# Reading an Antibody Interface on Methanol Dehydrogenase Activator

The surface covered by this antibody is built mostly from strands and the loops beside them. It mixes greasy side chains, including tryptophans, with a cluster of acidic ones, and it offers exposed backbone for hydrogen bonding. The target is methanol dehydrogenase activator, and the binder is an antibody Fv, a heavy-chain and a light-chain variable domain. Every structure and every outcome below was computed by a model; they are plausible, but none has been tested at the bench.

Target sequence: MKRTQWKIHGEKLVDENRHIRLSTVDVELPDGVRFTQYVARMPRCAMTLVLNENREALLMYRHRFIIDRWVWELPGGYVDHAEDVANAAAREVQEETGWRPCSMEHLVTYQPSIGSLDQPQEIYLARCAELTDTEPDINEAEDIRWIPLEDAAAMIDRGEIVGAATVVAIYRALSLDA

Starting antibody sequence: VH: EVQLQESGPSLVKPSQTLSLTCSVTGDSVTSGFWSWIRKFPGNKLEYMGYINYGGSTKYHPSLKSRISITRDTSKNQYYLQLNSVTTEDTATYYCARRWGHYWGQGTSVTVSS VL: DIVLTQSPATLSVTPGDSVSLSCRASQSVTMNFHWYQQKSHESPRLLIKYVSHLVSGIPSRFSGSGSGTDFTLSINSVETEDFGMYFCQQDYERPYTFGGGTKLEIK

This is the structural model for those sequences.
Amino acid sequence: MKRTQWKIHGEKLVDENRHIRLSTVDVELPDGVRFTQYVARMPRCAMTLVLNENREALLMYRHRFIIDRWVWELPGGYVDHAEDVANAAAREVQEETGWRPCSMEHLVTYQPSIGSLDQPQEIYLARCAELTDTEPDINEAEDIRWIPLEDAAAMIDRGEIVGAATVVAIYRALSLDA
Amino acid sequence: EVQLQESGPSLVKPSQTLSLTCSVTGDSVTSGFWSWIRKFPGNKLEYMGYINYGGSTKYHPSLKSRISITRDTSKNQYYLQLNSVTTEDTATYYCARRWGHYWGQGTSVTVSS
Amino acid sequence: DIVLTQSPATLSVTPGDSVSLSCRASQSVTMNFHWYQQKSHESPRLLIKYVSHLVSGIPSRFSGSGSGTDFTLSINSVETEDFGMYFCQQDYERPYTFGGGTKLEIK
Repeated sequence: MKRTQWKIHGEKLVDENRHIRLSTVDVELPDGVRFTQYVARMPRCAMTLVLNENREALLMYRHRFIIDRWVWELPGGYVDHAEDVANAAAREVQEETGWRPCSMEHLVTYQPSIGSLDQPQEIYLARCAELTDTEPDINEAEDIRWIPLEDAAAMIDRGEIVGAATVVAIYRALSLDA
Repeated sequence: EVQLQESGPSLVKPSQTLSLTCSVTGDSVTSGFWSWIRKFPGNKLEYMGYINYGGSTKYHPSLKSRISITRDTSKNQYYLQLNSVTTEDTATYYCARRWGHYWGQGTSVTVSS
Repeated sequence: DIVLTQSPATLSVTPGDSVSLSCRASQSVTMNFHWYQQKSHESPRLLIKYVSHLVSGIPSRFSGSGSGTDFTLSINSVETEDFGMYFCQQDYERPYTFGGGTKLEIK
């Protein structure tokens, strides 16, 4: 079968720090049209959906400055550089919420904005968690709440949950029991 | 070790403003959520509100029109102001760090003529 | 507002008795539910968080159970230091609320 891959003629670094590498990439379409596209590369993230026996999800309420909005999200963070991703994700849950997952099941890996961003995002499911003496990180959340999974789906509909990993995790968890 | 201490008047007249201070040691008022809670005669507790690490506040809806929680980071203190008090505001007032581990000793405030 | 209703209002017991204190929420608070103790002339002390998780330093004779709307604090073999007020509290939904309290007193 014939393939319609775009040709890459070069890439130039614009700027970078520990969180983002921004470049311009010279591309050529199959019909010969050429242009320059901005591309971002960011470290891999892992987020964890923690469910208890009553199908209640552990969510955090925080402000996201980029969209100036208060939203409910999964716990998670960057998990780069030769790290055991599942264990790093469990550690992030504990640090951010005080709960340590007992087990970690990989649900899905996806790309949140693949047309311009290369950032693999991994979603884990934890079917149990134990409360620890760790105090939640005050910089991550204003509230930490166990929310019934069906209510979380309604919160997506109302725009209270907008983060892609949180939306995907909630819908994936609902589909597993359907 | 985080410690909290309330200070302020024990007697306030109706229609005046109740002003209380919480002095914090062992942690910064810019690091956490700092609350005011009161206990009425008859042992009823009410969560009045808090000030967060960034200085934003949340208040009990019934108090929203007359409550103010502020802080002074240079003194490591935060404050309660309750306007237009009545005898129904007679209570023991506590400052507390959120998640329940650290409370002040409480200060008794009577509102009477 | 979520109303927490504690029962009984007063519980008179002899040291060594085992007791249970009840708290009922007007709607589900999931696991966002906690228990406090307040002795005379002291500030409240957190005993149990998230329904059943005993706070460090609290004696193992205390335990919590329940889910959703119905919660129980149990004290196995009450000691003289346990007399005082017990409050339930929810932080599921603002405004955060407390129950009306149960007074545990010596018979």

Residues were numbered sequentially along each chain as shown, not by an antibody scheme. In the starting model, the heavy chain faced target residues Glu135, Pro136, Ile138, Glu142 and Asp143. The light chain lay mainly over target Glu56, Trp99, Leu131, Arg145, Trp146 and Pro148. Each mutant was built on the current lead, the best design up to that point.

## 1. Light-chain His53→Tyr and Tyr96→Glu

The first mutant joined two light-chain swaps, His53→Tyr and Tyr96→Glu, and was a better predicted binder than the starting design. Both swaps were carried forward. His53, in CDR-L2, had lain against target Trp99 and Leu131; Tyr53 kept both and added Glu130. Tyr96, in CDR-L3, gave up a hydrogen bond to target Asp143, and Glu96 made no lasting contact. The larger aromatic ring at 53 may have outweighed that loss, but the pair was never separated.

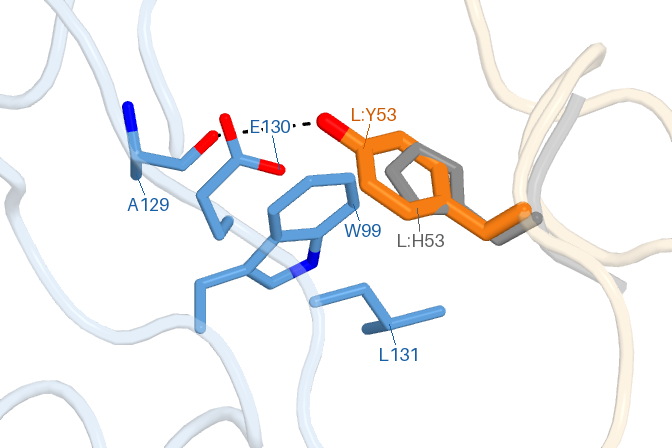
Light-chain His53→Tyr beside target Trp99, Ala129, Glu130 and Leu131, with the old side chain gray, the new one orange and the target's residues blue. Each close-up shows one of several predicted models, with close polar atoms joined by dashes; the text goes by what most predictions agree on, which may be fewer bonds.

## 2. Heavy-chain Tyr53→Ser

Heavy-chain Tyr53→Ser, a lone swap in CDR-H2, outperformed the current lead in silico and became part of it. Tyr53 had rested on target Ile138, and the much smaller Ser53 still touched the same residue. The contacts therefore don't explain the gain. Because nothing else changed, though, the predicted improvement belongs to this swap.

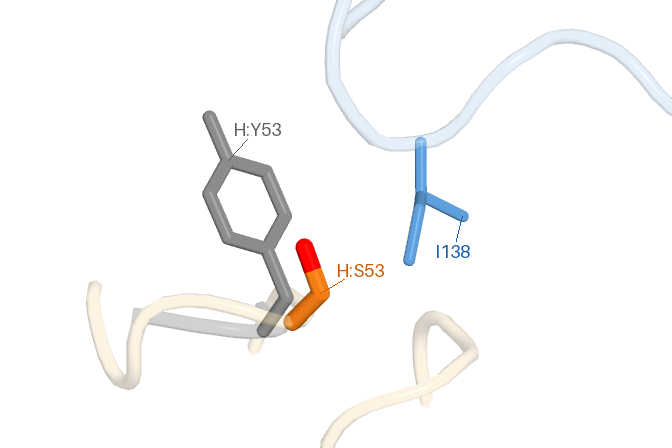
Heavy-chain Tyr53→Ser beside target Ile138.

## 3. Heavy-chain Tyr50→Ser and light-chain Ser56→Gly

Combining heavy-chain Tyr50→Ser with light-chain Ser56→Gly gave a mutant that ranked worse, so the current lead stood. Tyr50, in CDR-H2, had both hydrogen-bonded to and packed against target Glu142; Ser50 held no lasting contact. Light-chain Ser56, in CDR-L2, had only grazed target Asp133, and Gly56 lost even that. Light-chain Tyr53 also lost its packing on Glu130. The short serine probably could not replace tyrosine's reach, although the paired design leaves the blame unproven.

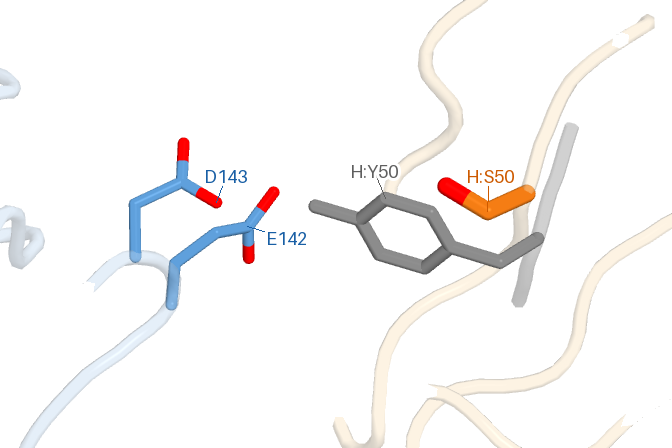
Heavy-chain Tyr50→Ser beside target Glu142 and Asp143.

## 4. Heavy-chain Ser53→Leu and Trp99→Gln

Two heavy-chain swaps, Ser53→Leu and Trp99→Gln, produced an inferior design by the score, and neither was kept. Leu53 still met target Ile138, as Ser53 had. The visible loss was in CDR-H3, where Trp99 had packed on target Pro136 and Gln99 made no steady contact. A polar, non-aromatic side chain is likely a weak substitute for tryptophan against proline, but leucine at 53 may have contributed too.

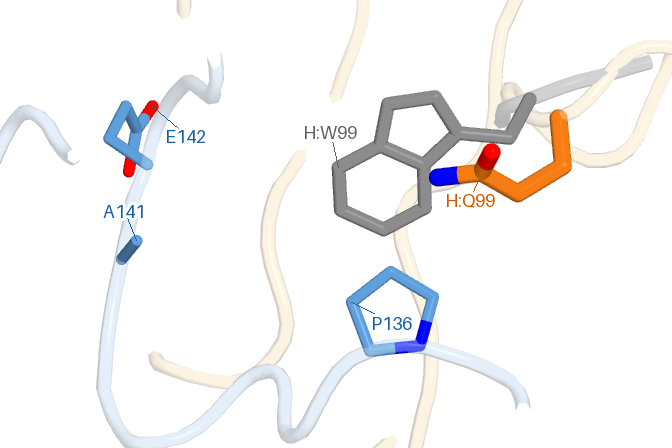
Heavy-chain Trp99→Gln beside target Pro136, Ala141 and Glu142.

## 5. Heavy-chain Ser31→Met and Lys58→Ser

With heavy-chain Ser31→Met and Lys58→Ser together, the mutant ranked better, and both swaps entered the current lead. Ser31, in CDR-H1, had just reached target Ile138, whereas Met31 packed firmly on it. Lys58, in CDR-H2, had made only marginal contact with target Trp70 and Glu142, and Ser58 made none that lasted. Matching a greasy side chain to isoleucine is a reasonable explanation, though the share owed to each swap is unknown.

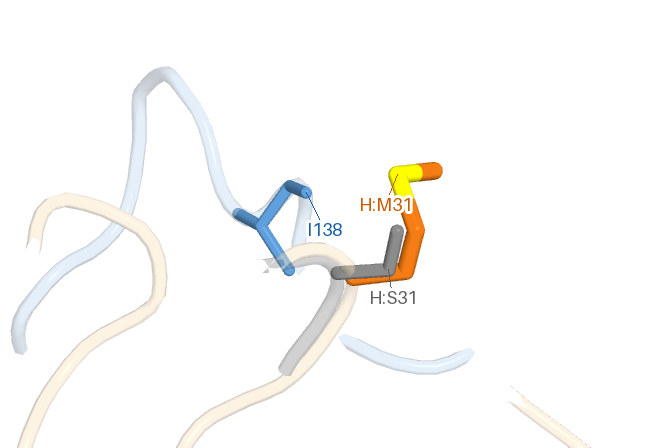
Heavy-chain Ser31→Met beside target Ile138.

## 6. Light-chain Tyr50→Phe

Light-chain Tyr50→Phe, a single swap in CDR-L2, ranked far worse than the current lead and was dropped. Tyr50 had packed on target Trp99, Leu131 and Trp146, and Phe50 covered the same three residues. The listed contacts thus offer no explanation. The only chemical difference was the lost hydroxyl, which suggests that this polar group mattered in a way the contacts did not capture.

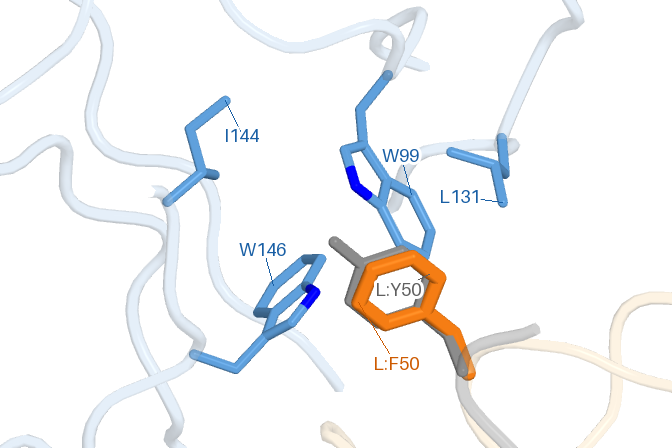
Light-chain Tyr50→Phe beside target Trp99, Leu131, Ile144 and Trp146.

## 7. Light-chain Thr30→Asp

Light-chain Thr30→Asp, alone in CDR-L1, was a much poorer predicted binder, and threonine stayed. Thr30 had packed on target Glu56, Trp146 and Pro148, while its side chain hydrogen-bonded to the backbone of Trp146. The model could not place the mutant reliably, so its new contacts can't be read. One likely problem was charge: aspartate brought a negative group close to the negative Glu56.

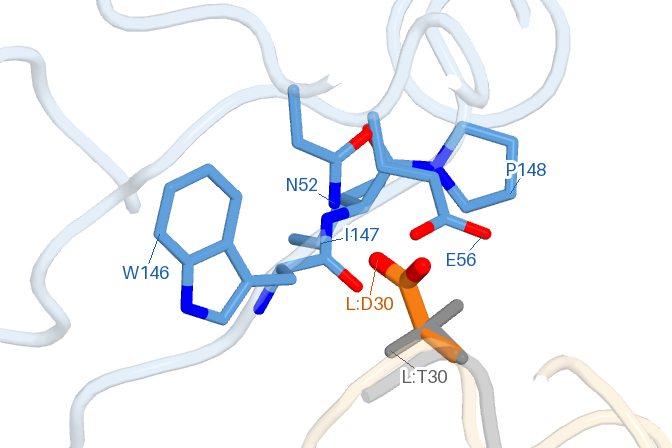
Light-chain Thr30→Asp, laid onto the earlier design's pose, beside target Asn52, Glu56, Trp146, Ile147 and Pro148.

## 8. Heavy-chain Ser53→Ala and Arg98→Ile

Heavy-chain Ser53→Ala and Arg98→Ile, tried together, underperformed the current lead in silico, which was left unchanged. In that lead, Ser53 packed on target Ile138 and its side chain hydrogen-bonded to that residue's backbone; Ala53 kept only the packing. In CDR-H3, Arg98 had formed a salt bridge with target Asp143 and a side-chain hydrogen bond to the backbone of Glu142. Ile98 held neither. Heavy-chain Arg97 also lost its packing on Glu135, and light-chain Tyr53 its hydrogen bond to the Ala129 backbone. An uncharged side chain cannot pair with aspartate, which probably hurt, but the two swaps were not separated.

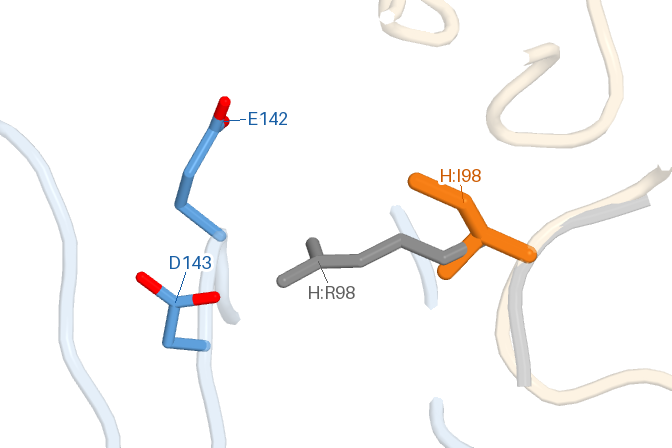
Heavy-chain Arg98→Ile beside target Glu142 and Asp143.

## 9. Heavy-chain Tyr50→Val and light-chain Tyr53→Phe

Pairing heavy-chain Tyr50→Val with light-chain Tyr53→Phe left a mutant far inferior by the score, and both tyrosines remained. Heavy-chain Tyr50 had hydrogen-bonded to and packed on target Glu142. Light-chain Tyr53 had packed on Trp99, Glu130 and Leu131, with a side-chain hydrogen bond to the backbone of Ala129. No reliable placement emerged for the mutant. Both swaps removed a hydroxyl, a plausible cost at either site, but the result can't be divided between them.

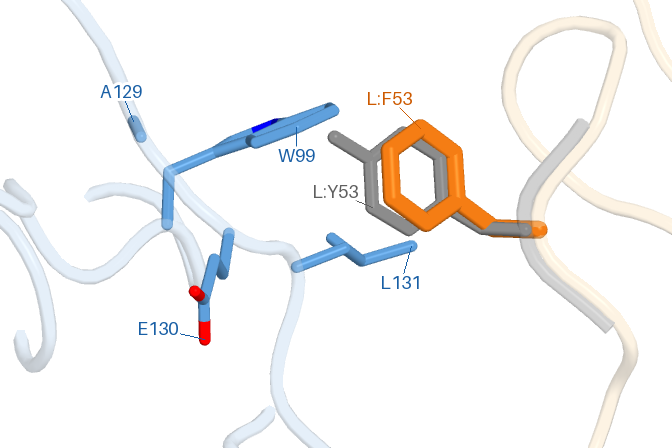
Light-chain Tyr53→Phe beside target Trp99, Ala129, Glu130 and Leu131.

## 10. Light-chain Thr30→Ile

Light-chain Thr30→Ile, made on its own, ranked far worse, so Thr30 was retained. Ile30 still packed on target Glu56, Trp146 and Pro148, but the hydrogen bond to the Trp146 backbone was gone. Nearby, light-chain Met31 lost contact with target Asn52 and Trp99. Isoleucine has no polar group to make that hydrogen bond, so preserved packing was apparently not enough.

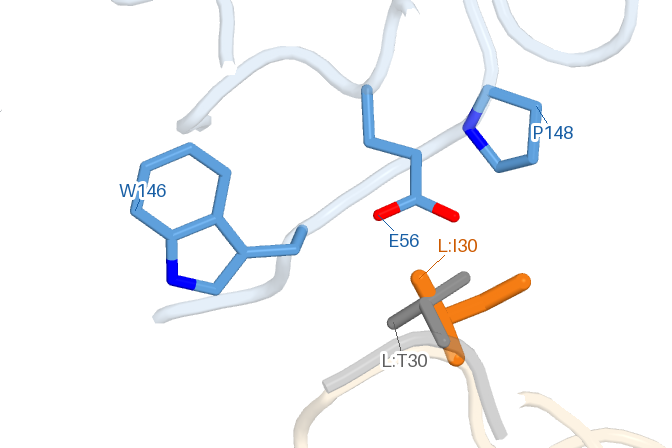
Light-chain Thr30→Ile beside target Glu56, Trp146 and Pro148.

## 11. Heavy-chain Trp99→Met and light-chain Asn32→Asp

The mutant carrying heavy-chain Trp99→Met and light-chain Asn32→Asp was a far poorer predicted binder, and neither swap was adopted. Trp99 had packed on target Pro136 and Asp143. Asn32, in CDR-L1, had packed on Arg145 and used its side chain to hydrogen-bond to the backbones of Ile144 and Trp146. The mutant's pose was too uncertain to show which contacts survived. Losing an aromatic ring and adding a negative charge could each have cost something; the data can't rank them.

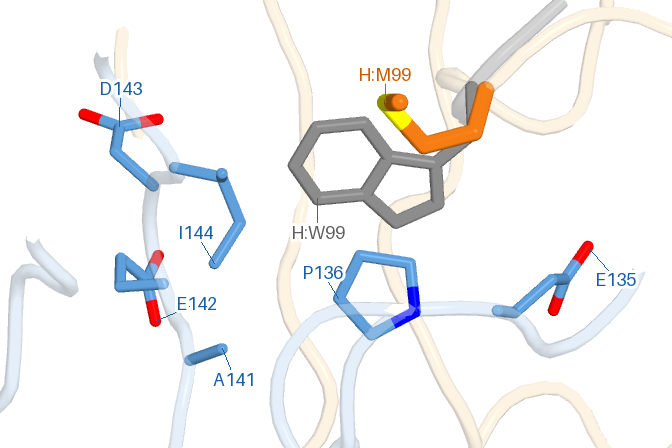
Heavy-chain Trp99→Met, laid onto the earlier design's pose, beside target Glu135, Pro136, Ala141, Glu142, Asp143 and Ile144.

## 12. Heavy-chain Trp99→Arg and light-chain Tyr53→His

Heavy-chain Trp99→Arg together with light-chain Tyr53→His ranked worse than the current lead, which did not change. Arg99 gained a salt bridge with target Asp143 but lost the packing on Pro136. His53 still packed on Trp99 and Leu131, yet gave up Glu130 and the hydrogen bond to the Ala129 backbone. Heavy-chain Arg97 lost packing on Glu135, and light-chain Met31 lost Trp99. The new charge pair evidently did not make up for the combined losses.

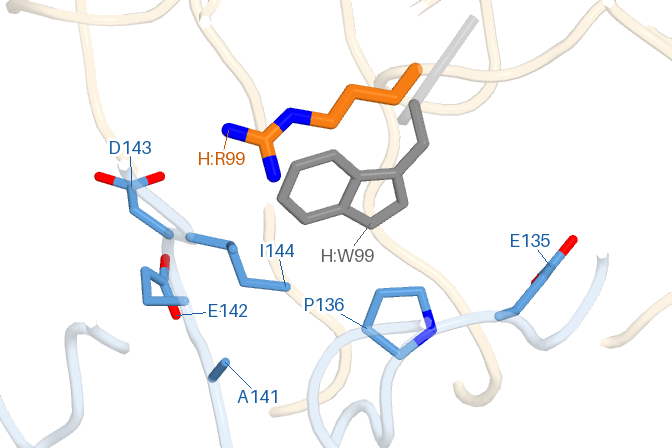
Heavy-chain Trp99→Arg beside target Glu135, Pro136, Ala141, Glu142, Asp143 and Ile144.

## 13. Heavy-chain Arg97→Asn and Arg98→Lys

Heavy-chain Arg97→Asn and Arg98→Lys, neighbours in CDR-H3, gave an inferior mutant by the score, and both arginines were kept. Lys98 preserved the salt bridge with target Asp143 and the hydrogen bond to the Glu142 backbone. Asn97, by contrast, made only slight contact with Glu135, where Arg97 had packed and formed a salt bridge. Light-chain Met31 lost Trp99 as well. The missing positive charge at 97 is the likelier cause, though Lys98 is not cleared.

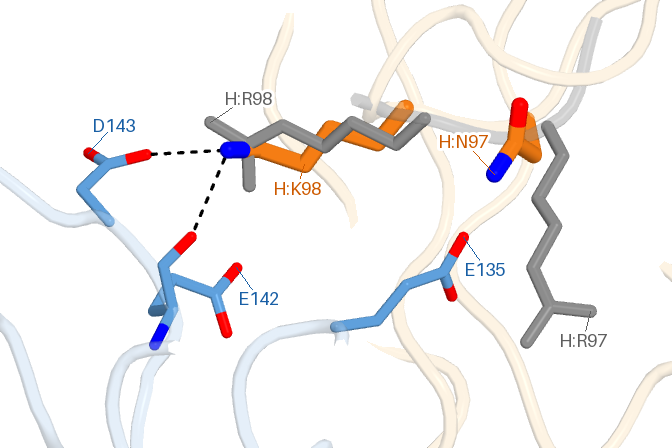
Heavy-chain Arg97→Asn and Arg98→Lys beside target Glu135, Glu142 and Asp143.

## 14. Heavy-chain Arg98→Ala

Heavy-chain Arg98→Ala, tested alone, underperformed by a wide margin in silico, and Arg98 stayed. Ala98 reached nothing steadily, so the salt bridge with target Asp143 and the hydrogen bond to the Glu142 backbone both vanished. Heavy-chain Ser53 lost its hydrogen bond to the Ile138 backbone, and Arg97 its packing on Glu135. Alanine is small and uncharged, which fits the loss of both direct contacts.

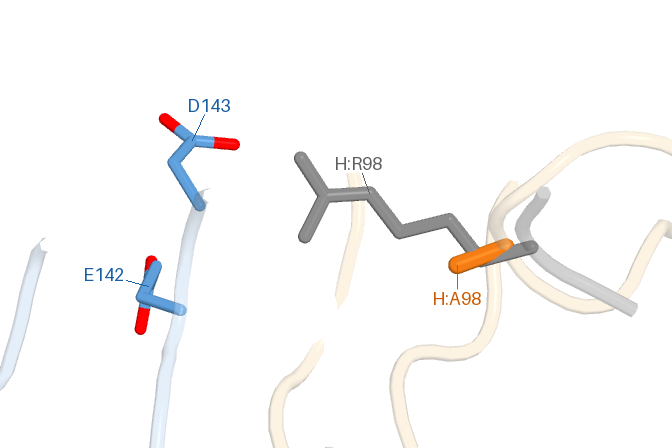
Heavy-chain Arg98→Ala beside target Glu142 and Asp143.

## 15. Heavy-chain Arg97→Ser and light-chain Tyr92→Phe

Swapping heavy-chain Arg97→Ser and light-chain Tyr92→Phe at once made a poorer predicted binder, and the current lead held. Ser97 had no lasting contact in place of Arg97's salt bridge and packing with target Glu135. In CDR-L3, Phe92 kept everything listed for Tyr92: packing on Arg145 and a hydrogen bond to it from the binder's own backbone. Light-chain Met31 again lost Trp99. The lost charge pair at 97 is the more visible suspect, but not an isolated one.

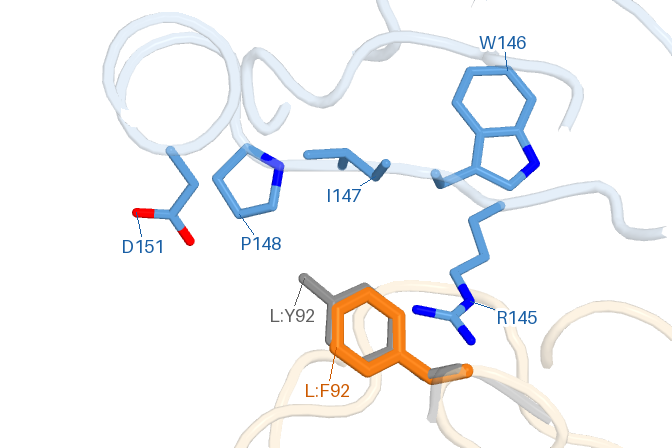
Light-chain Tyr92→Phe beside target Arg145, Trp146, Ile147, Pro148 and Asp151.

## 16. Light-chain Thr30→Ser and Tyr53→His

Light-chain Thr30→Ser with Tyr53→His ranked far worse, and neither swap was accepted. Ser30 kept the hydrogen bond to the Trp146 backbone and gained one to target Glu56, but the packing on Glu56, Trp146 and Pro148 disappeared. His53 lost Glu130 and the hydrogen bond to the Ala129 backbone, while Met31 lost Trp99. Serine lacks threonine's methyl group, which may account for the lost packing; how much each swap cost remains open.

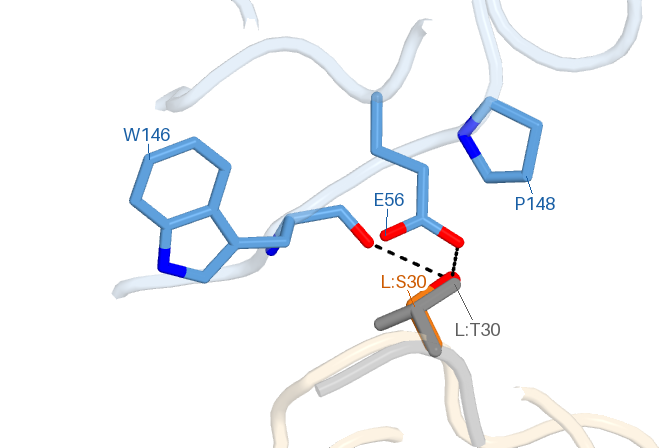
Light-chain Thr30→Ser beside target Glu56, Trp146 and Pro148.

## The overall best design

The best design was the mutant from section 5. It carried heavy-chain Ser31→Met, Tyr53→Ser and Lys58→Ser, plus light-chain His53→Tyr and Tyr96→Glu, and it ranked far better than the starting antibody.

Final antibody sequence: VH: EVQLQESGPSLVKPSQTLSLTCSVTGDSVTMGFWSWIRKFPGNKLEYMGYINSGGSTSYHPSLKSRISITRDTSKNQYYLQLNSVTTEDTATYYCARRWGHYWGQGTSVTVSS VL: DIVLTQSPATLSVTPGDSVSLSCRASQSVTMNFHWYQQKSHESPRLLIKYVSYLVSGIPSRFSGSGSGTDFTLSINSVETEDFGMYFCQQDYERPETFGGGTKLEIK

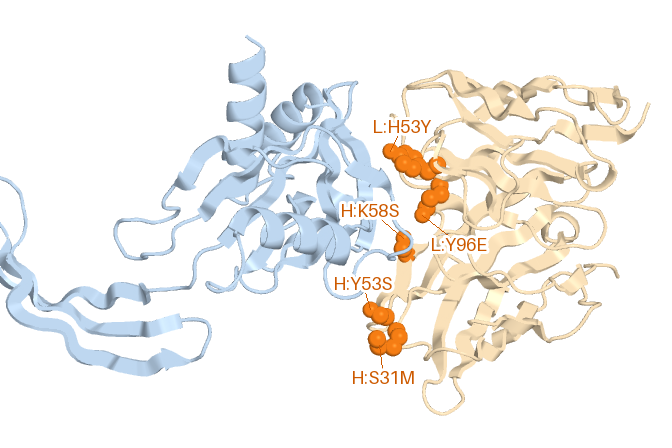
The whole final complex, with the target pale blue, the binder pale orange and the side chains that differ from the start shown as orange spheres.

## What this target wants from a binder

The predictions favored positive charge where the heavy chain meets the target's acids. Arg98, facing Asp143 and the Glu142 backbone, had the clearest support, since alanine alone was very costly. Lysine kept its contacts but was tried only alongside a change at 97. Arg97, facing Glu135, looked valuable too, though both of its replacements came with partners.

Near Ile138, a small serine at heavy-chain 53 was favored over tyrosine, and methionine at 31 appeared in a successful pair. Tyrosine at heavy-chain 50 and tryptophan at 99 were never beaten, but every test of them was paired. Adding a charge at 99 did not rescue the loss of its aromatic ring.

On the light chain, position 30 seemed to need threonine's combination of packing and hydrogen bonding: aspartate and isoleucine each failed badly alone in the predictions, and serine did so in a pair. Tyr50 should keep its hydroxyl, even though the contacts don't show why. Tyrosine was also favored at 53 over histidine and phenylalanine, always in paired tests. Asn32 is best left alone until its change to aspartate is tested singly.

The things to avoid, then, are negative charge near Glu56, uncharged replacements for Arg98, and the assumption that preserved packing means preserved predicted binding.